# Substitutions in a minibinder against a NUMOD4 HNH endonuclease

The target is a NUMOD4 motif-containing HNH endonuclease from Enterobacterales.

Target sequence: MQEHEEWADAFGFEEICEISSLGNVRTKPRIAKNGRKYEQVYLTKVPDRYGYLTVGINRSGKQHRKTIHRLVAKAFCRGSGEIVNHKNGVKTDNRASNLEWCTASENELHAYRTGLKFPPKNTRPGRFHSRFKGFVVATSLETGAEVILEGNTDMVSKGFSQACVSNCLRGKQKSHRGYTFNYLAGNP

Starting binder sequence: SLLSPEELKEYEKIDKSFDDYFKNFRKIKKELEEAGDPYAEDELMDAFEKQVYSYMEKFAKFA

This is the structural model for those sequences.
């Protein structure tokens, strides 16, 4: 059963886009000064070098790259802090229910020095990137919204069939449950 | 499991740098909280989080 998606203004970009409780970011429809209509668009999720998902937001002719987990936590998580933690250790799971604010303290910073807290137990940057090989992006045919699928258990819990997703990835099936599928970070 | 003398010196240099950064961050954070500028405060927190990831990468070579 899928978690209910709520939408709120993206902090710092309130006139431009919204953030969802599931980690989706979409532009607000608007009409420019020259009369051109800008329709709602779901923004593409791009992992940074540490494995955290980001979006590019265009404001005043400049692109701003923002981490999705901070946008979600600012909009939907109670409390405050300096760092946003993924409770299950999965950096691409940006549901508000999986995020919490953490304060920076001397003991917590020691844990960050050793890689024991905040990133997964795999502390090397190359291993973070290699951990995303084989992850799957499901893209809605209707909306363009993206869902990150982190293995077979995650696929099933999000309502997808492993066999059908595999068939989509191999080109044997065009879509499954209204989604198309591709590998995260362009790796087939 | 034991760092060489050169590795230990490099670790201590990075650790000192991190401590200095954190002390400065705490000072600026307090000033922004007192000023009541939530957008500047959010920008500081975003930069802090990214810098923490950078230091974790630097420390990882000693793990």
């Amino acid at each position: 059963m899928q978690e209910h998606e709520e939408w709120a203004d993206a902090f710092g970009f309130e006139e431009i886009c919204e953030i969802s409780s599931l980690g989706n970011v979409r532009t607000k429809p608007r009409i420019a000064k020259n009369g051109r209509k800008y329709e709602q668009v779901y923004l593409t999720k791009v992992p940074d070098r540490y494995g955290y998902l980001t979006v590019g937001i265009n404001r005043s002719g400049k692109q701003h790259r923002k981490t999705i987990h901070r946008l979600v936590a600012k909009a939907f998580c109670r409390g405050s802090g300096e760092i946003v933690n993924h409770k299950n250790g999965v950096k691409t799971d940006n549901r508000a229910s999986n995020l919490e604010w953490c304060t920076a303290s001397e003991n917590e910073l020691h844990a960050y020095r050793t890689g024991l807290k905040f990133p997964p137990k795999n502390t090397r940057p190359g291993r973070f990137h290699s951990r995303f090989k084989g992850f799957v992006v499901a893209t809605s045919l209707e909306t363009g919204a993206e869902v990150i699928l982190e293995g077979n258990t995650d696929m099933v819990s999000k309502g997808f069939s492993q066999a059908c997703v595999s068939n989509c990835l191999r080109g044997k099936q065009k879509s499954h449950r209204g989604y198309t599928f591709n590998y995260l970070a362009g790796n087939p | 499991s034991l760092l060489s003398p050169e590795e230990l010196k490099e670790y201590e240099k990075i650790d000192k740098s991190f401590d200095d950064y954190f002390k400065n961050f705490r000072k600026i954070k307090k000033e922004l909280e007192e000023a009541g500028d939530p957008y500047a405060e959010d920008e500081l927190m975003d930069a802090f989080e990214k810098q923490v990831y950078s230091y974790m990468e630097k420390f990882a070579k000693f793990a």

All structures and binding effects described here are computed predictions, not experimental measurements.

## F25Y and D42P

The first variant combines F25Y in the binder's first helix with D42P in its second, and it comes out far behind the starting design in the prediction. Originally, F25 rests against target E82, while D42 lies against target F11 and forms a salt bridge with R70. The variant has no reliable bound position. Proline removes a charge and tends to disrupt helices, making it the likelier cause, though the two changes are not separated. The starting design remains the incumbent, the best design so far.

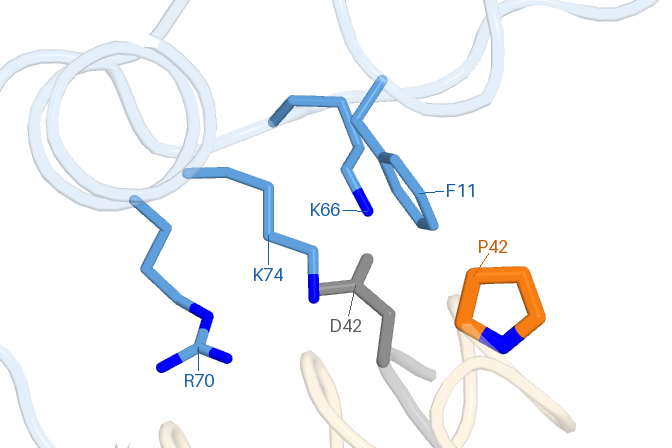
D42P near target F11, K66, R70 and K74, with the old side chain in gray, the new one in orange and target residues in blue. Here and below, any dashes link polar atoms that lie close in one sampled model; the discussion ignores those that don't recur across predictions.

## K29R

K29R, in the first helix, is predicted to be harmless but brings no gain. Arginine keeps both the packing and the salt bridge that lysine makes with target E82, as suits an exchange of one long, positive side chain for another. Elsewhere, binder F22 loses touch with target A104. The substitution is not kept.

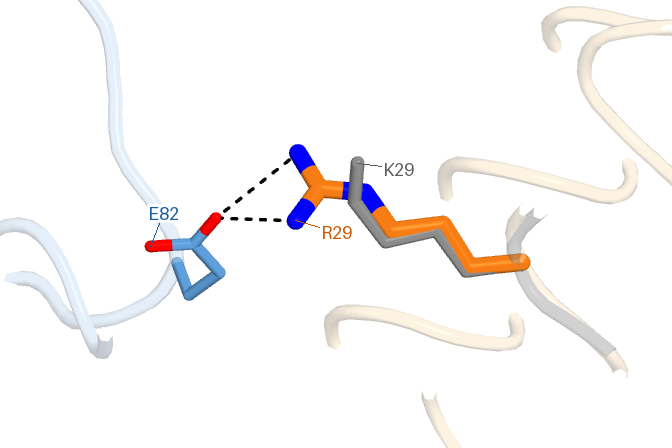
K29R beside target E82.

## K29R and M45G

Paired with M45G in the second helix, K29R comes out ahead in the prediction. R29 holds the salt bridge to target E82. M45 lies against that same glutamate, whereas G45 only grazes E82 and R70. The binder shifts, and its D42 gains packing and a salt bridge with target K74.

Since K29R alone makes no difference, the gain probably depends on M45G, by itself or with the arginine. Glycine is usually costly in a helix, but removing the methionine may give the binder room to settle against this charged surface. Both substitutions enter the incumbent.

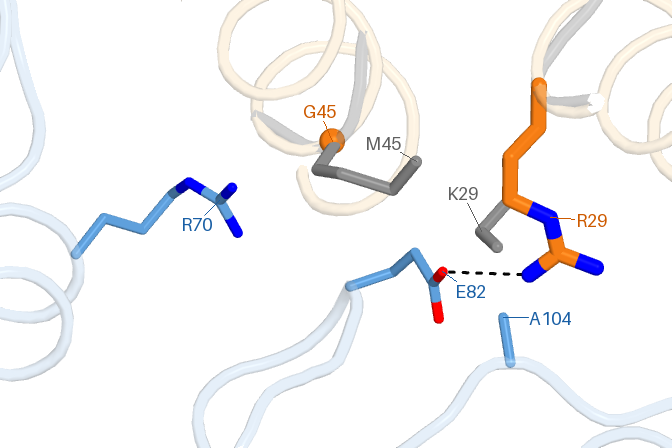
M45G and K29R with target R70, E82 and A104.

## D42S and F59E

The calculation strongly disfavors D42S with F59E. In the incumbent, D42 forms salt bridges with target K66, R70 and K74 and touches F11. F59, near the end of the second helix, leans on target R113 and L116. No dependable complex emerges for the variant. Serine cannot supply the charge that suits the basic cluster, and glutamate is a poor replacement for a ring beside leucine, so either could be responsible. Both are discarded.

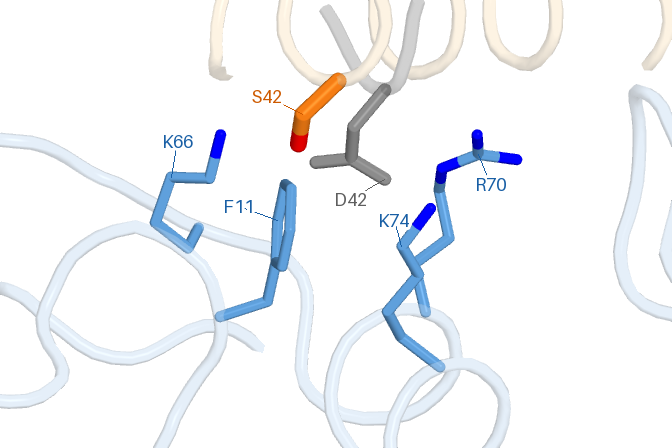
D42S among target F11, K66, R70 and K74.

## F25Y and Y53N

F25Y with Y53N comes out level with the incumbent in the prediction. Y25 meets target E82 as phenylalanine does. In the second helix, Y53 lies against target Y50 and Y52, and the smaller asparagine retains only Y50. The binder moves, adding packing between its R29 and target E82.

Tyrosine can evidently be accommodated at position 25, which strengthens the suspicion that proline is the problem in the first variant. The incumbent is unchanged.

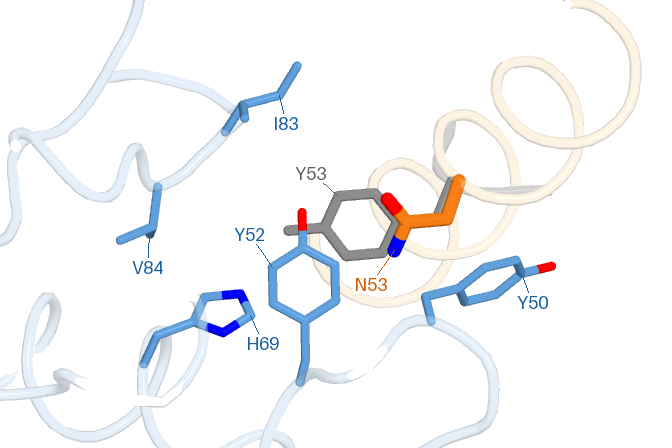
Y53N near target Y50, Y52, H69, I83 and V84.

## F18W and K50M

Together, F18W and K50M are expected neither to help nor to hurt. F18, in the first helix, contacts target L109 and R113, but the bulkier tryptophan keeps only L109. K50, in the second helix, skims target Y50, R65 and T67, and methionine just brushes D48.

As the binder shifts, its Y11 reaches target L116, its F59 reaches Y112 and its D46 pairs with K66. Packing is lost between binder D42 and target K74, and between binder D46 and target R70. These gains and losses may offset each other, and neither substitution is kept.

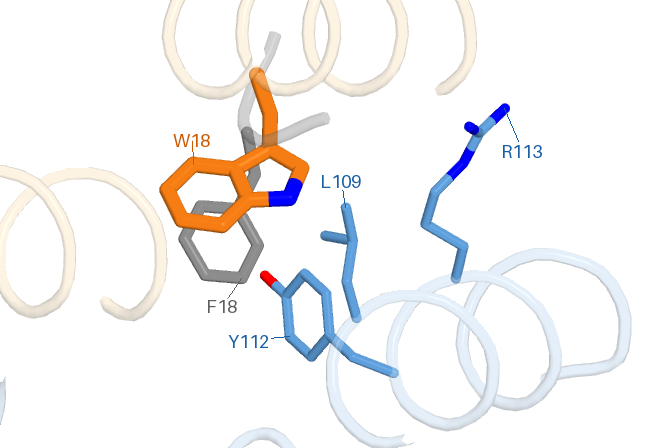
F18W beside target L109, Y112 and R113.

## K50M

On its own, K50M is predicted to be neutral. Methionine stays at the fringe of the interface, in faint contact with target D48 and Y50. Binder D46 again gains a salt bridge to target K66, and the same packing against K74 and R70 disappears, so those changes do not require F18W. The lysine's charge appears dispensable, but the incumbent stays as it is.

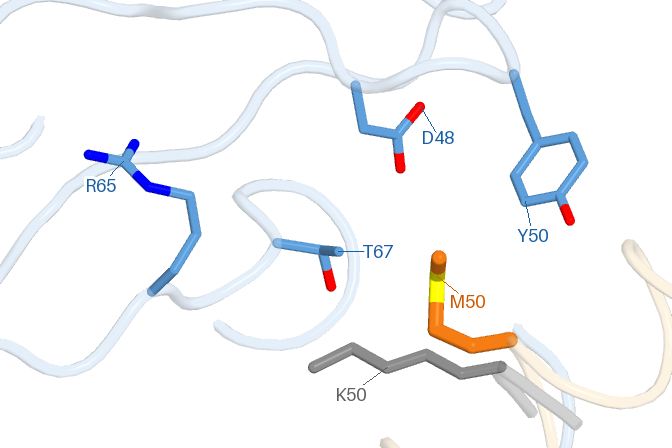
K50M near target D48, Y50, R65 and T67.

## S1A

S1A leaves the prediction essentially unchanged. Neither serine nor alanine makes lasting contact with the target from the binder's N-terminal loop, so there is little to gain or lose. The modelled binder does move, a reminder that a different pose need not be a better one. Serine is retained.

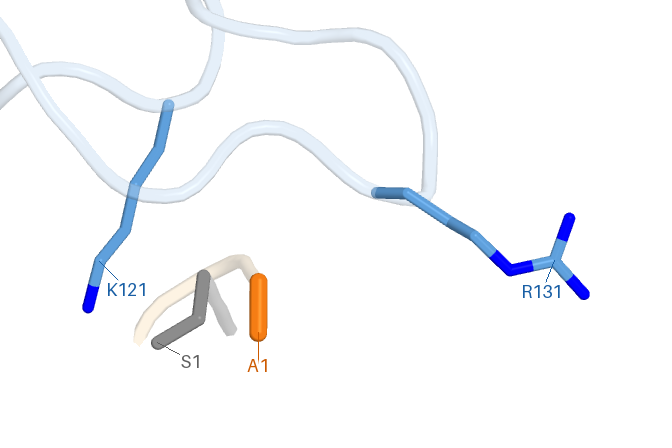
S1A with target K121 and R131.

## F18W and E49D

The combination of F18W and E49D is predicted to be very harmful. E49, in the second helix, hydrogen-bonds to target H69 and the backbone of V84, and fits against H69, R70 and I83. The variant cannot be placed on the target with confidence.

F18W is tolerated alongside K50M, which points to E49D. Aspartate keeps the charge but is one methylene shorter, and it may fail to reach the same partners. Hydrogen bonds to a backbone leave little freedom in distance or angle. The pair is dropped.

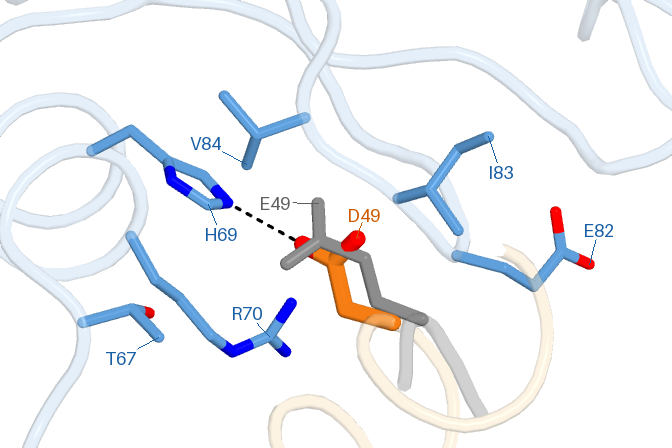
E49D near target H69, R70, I83 and V84.

## F25L and Y53R

F25L with Y53R comes out behind in the prediction. Leucine loses the contact that F25 has with target E82 and finds no stable replacement. R53 gives up target Y50, keeps Y52, and adds hydrogen bonds to Y52 and the V84 backbone as the binder shifts.

New hydrogen bonds are thus no guarantee of improvement. The cost could lie in losing the ring at position 25, in losing the Y50 contact, or in both. The incumbent stands.

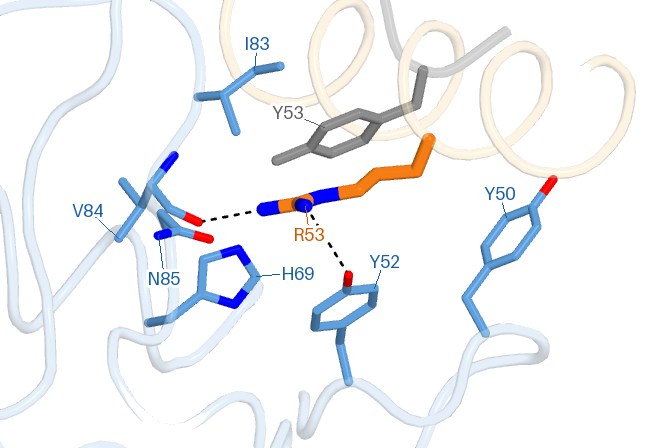
R53 from the Y53R substitution near target Y50, Y52, H69 and V84.

## Y11W and M56Y

The calculation neither favors nor disfavors Y11W with M56Y. In the first helix, Y11 touches target K117, while tryptophan lies against P119 and P120 and hydrogen-bonds to the F118 backbone. In the second helix, M56 rests on target Y112, while tyrosine meets A111 and hydrogen-bonds to N107. Aromatic rings often pair well with prolines, but in this shifted pose the larger side chains seem only to exchange one set of partners for another. Neither is carried forward.

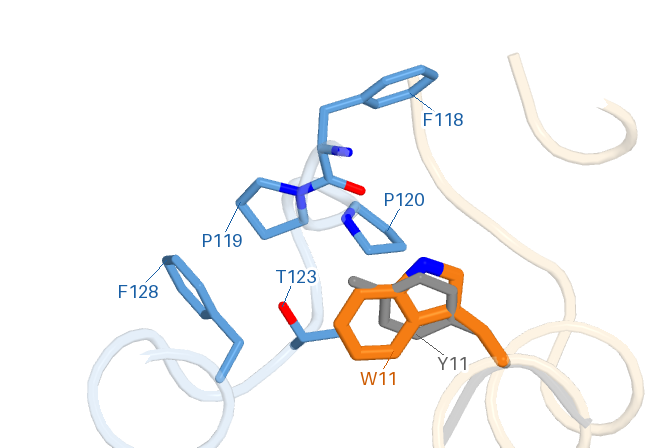
Y11W beside target F118, P119 and P120.

## F22I and K50M

F22I combined with K50M is expected to help. F22, in the first helix, sits against target A104 and L109, whereas isoleucine makes only glancing contact with A104 and R113. M50 remains peripheral, near target D48, Y50 and T67.

The more telling changes lie elsewhere. In the new pose, binder R26 forms a salt bridge with target E82, R29 hydrogen-bonds to the target's G81 backbone, and the backbone of binder D42 hydrogen-bonds to target R70. Binder D46 and E49 lose their packing against target R70 and H69, respectively.

K50M alone is neutral on the same incumbent, so F22I probably matters, perhaps together with it. A smaller side chain may let the first helix present its arginines more favorably. This variant becomes the incumbent.

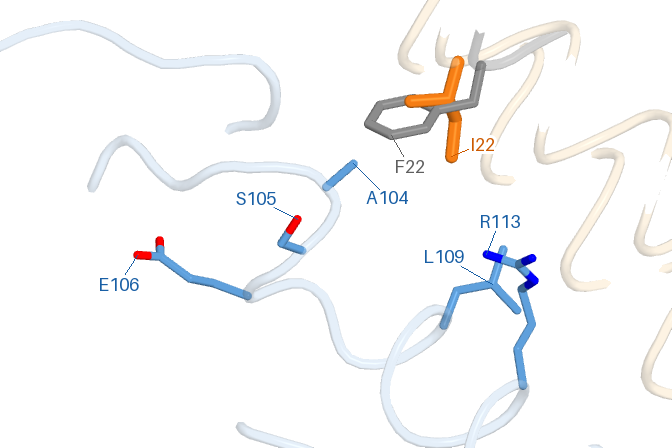
F22I near target A104, L109 and R113.

## E49M and K61E

A variant carrying E49M and K61E falls far behind in the prediction. E49 now forms a salt bridge with target R70 alongside its hydrogen bonds to H69 and the V84 backbone. K61, at the end of the second helix, has no persistent target partner. The variant yields no trustworthy pose.

Methionine has the reach but lacks the carboxylate, making E49M the more plausible cause. Taken with E49D, this suggests that the site needs both the length and the chemistry of glutamate, although neither substitution is tested alone. The pair is rejected.

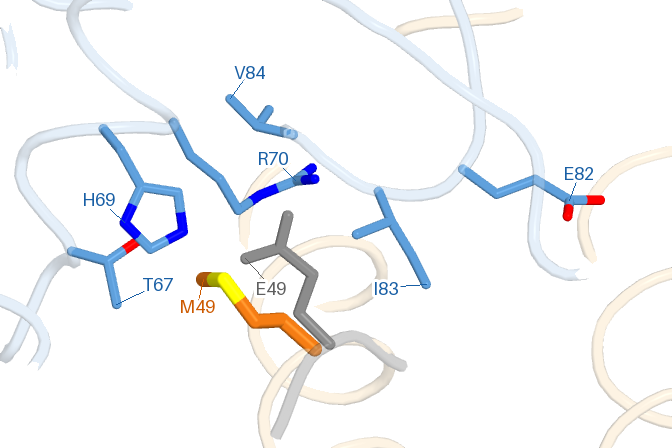
E49M near target H69, R70, I83 and V84.

## F48I

F48I, in the second helix, is predicted to be harmful. The phenylalanine ring spans target E82, I83 and A104, but isoleucine reaches only E82. The binder shifts, and its E49 and Y53 gain contacts with target H69. However, binder D42 loses its backbone hydrogen bond to target R70 and its packing on K74, and E49 loses its salt bridge to R70.

Hydrophobicity alone is apparently insufficient here. The broad ring probably covers the nonpolar patch and helps hold nearby charges in register, so F48 stays.

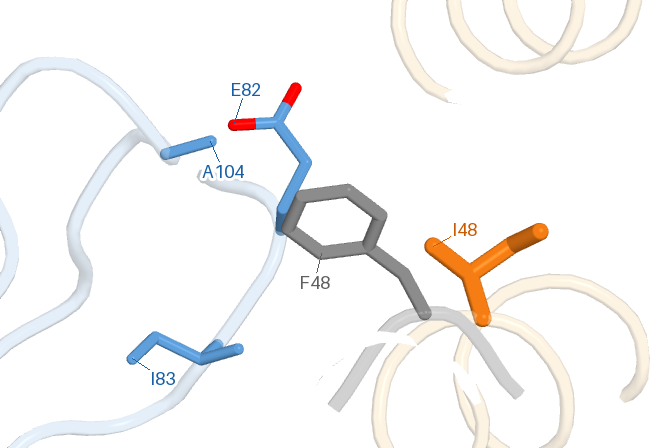
F48I against target E82, I83 and A104.

## D19K and G45D

D19K with G45D is expected to hurt. D19, in the first helix, forms a salt bridge with target R113, and lysine puts a like charge there instead. G45 hardly meets target R70, while aspartate presses against E82, another like-charged neighbor.

The displaced binder gains packing from I22 to target L109 and from D46 to R70, and its R26 trades target E82 for E106. Target R70 loses its salt bridge to binder D46 and its hydrogen bond to the D42 backbone. Either repulsion could contribute, as could refilling the space at position 45. Neither substitution is kept.

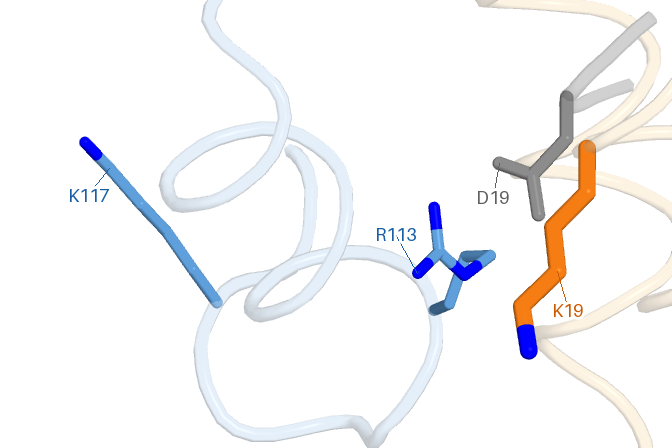
D19K near target R113 and K117.

## Y53N

Applied alone to the incumbent, Y53N is favored by the calculation. Asparagine again keeps target Y50 and releases Y52. The binder repositions, bringing its L3 and Y11 against target P120 and its I22 against A104. Meanwhile, binder Y11 loses a hydrogen bond to the backbone of target R113, D15 loses its salt bridge to R113, and F18 leaves target L109.

The local contacts do not explain the gain, which may come from the new seating of the binder's N-terminal region. The earlier, neutral Y53N variant also carries F25Y and lacks F22I and K50M, so the benefit seems to depend on context. Y53N joins the incumbent.

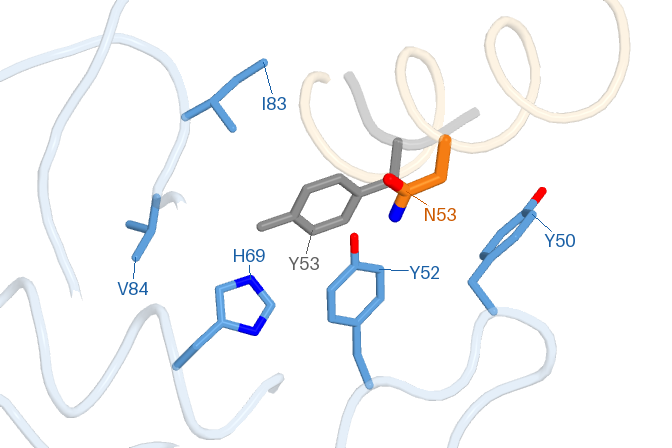
Y53N with target Y50, Y52, H69, I83 and V84.

## The resulting design

The best design overall carries F22I, K29R, M45G, K50M and Y53N. It comes out far ahead of the start in the prediction, with a confidently modelled interface.

Final binder sequence: SLLSPEELKEYEKIDKSFDDYIKNFRKIRKELEEAGDPYAEDELGDAFEMQVNSYMEKFAKFA

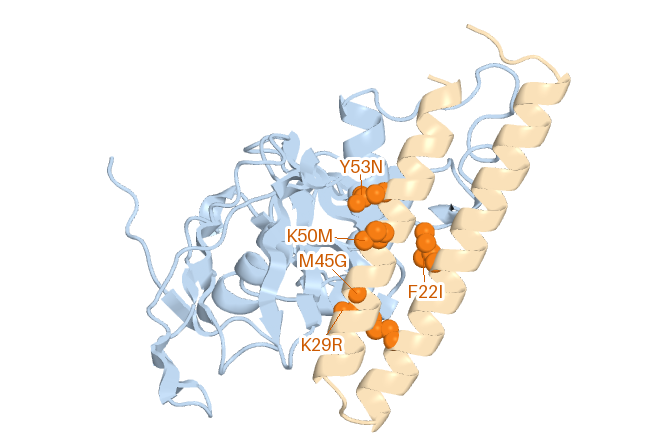
The final complex, with the target in pale blue, the binder in pale orange and side chains that differ from the start as orange spheres.

## What this target wants from a binder

The predictions favor acidic side chains along the second helix. Binder D42 and D46 face target K66 and R70, while E49 links H69, R70 and the V84 backbone. Every variant that alters position 42 or 49 does very poorly, though each carries another substitution too. Beside these charges, binder F48 supplies an aromatic surface for target E82, I83 and A104, and isoleucine is an inadequate replacement.

Around target E82 and G81, the favored design offers arginines at binder positions 26 and 29 and a ring at 25. Other contacts extend the interface without being individually tested: binder Y39 meets target F11, G12 and E14, binder E57 pairs with target R49, and binder L3, L8 and Y11 gather around target P120.

At binder positions 22, 45 and 53, the calculation favors designs with smaller residues, namely isoleucine, glycine and asparagine, probably because they let the helices seat differently. Positions 1 and 50 appear permissive. The predictions argue against proline at 42, against shortening or neutralizing E49, and against the combination of a positive residue at 19 and a negative one at 45, which sets like charges beside target R113 and E82.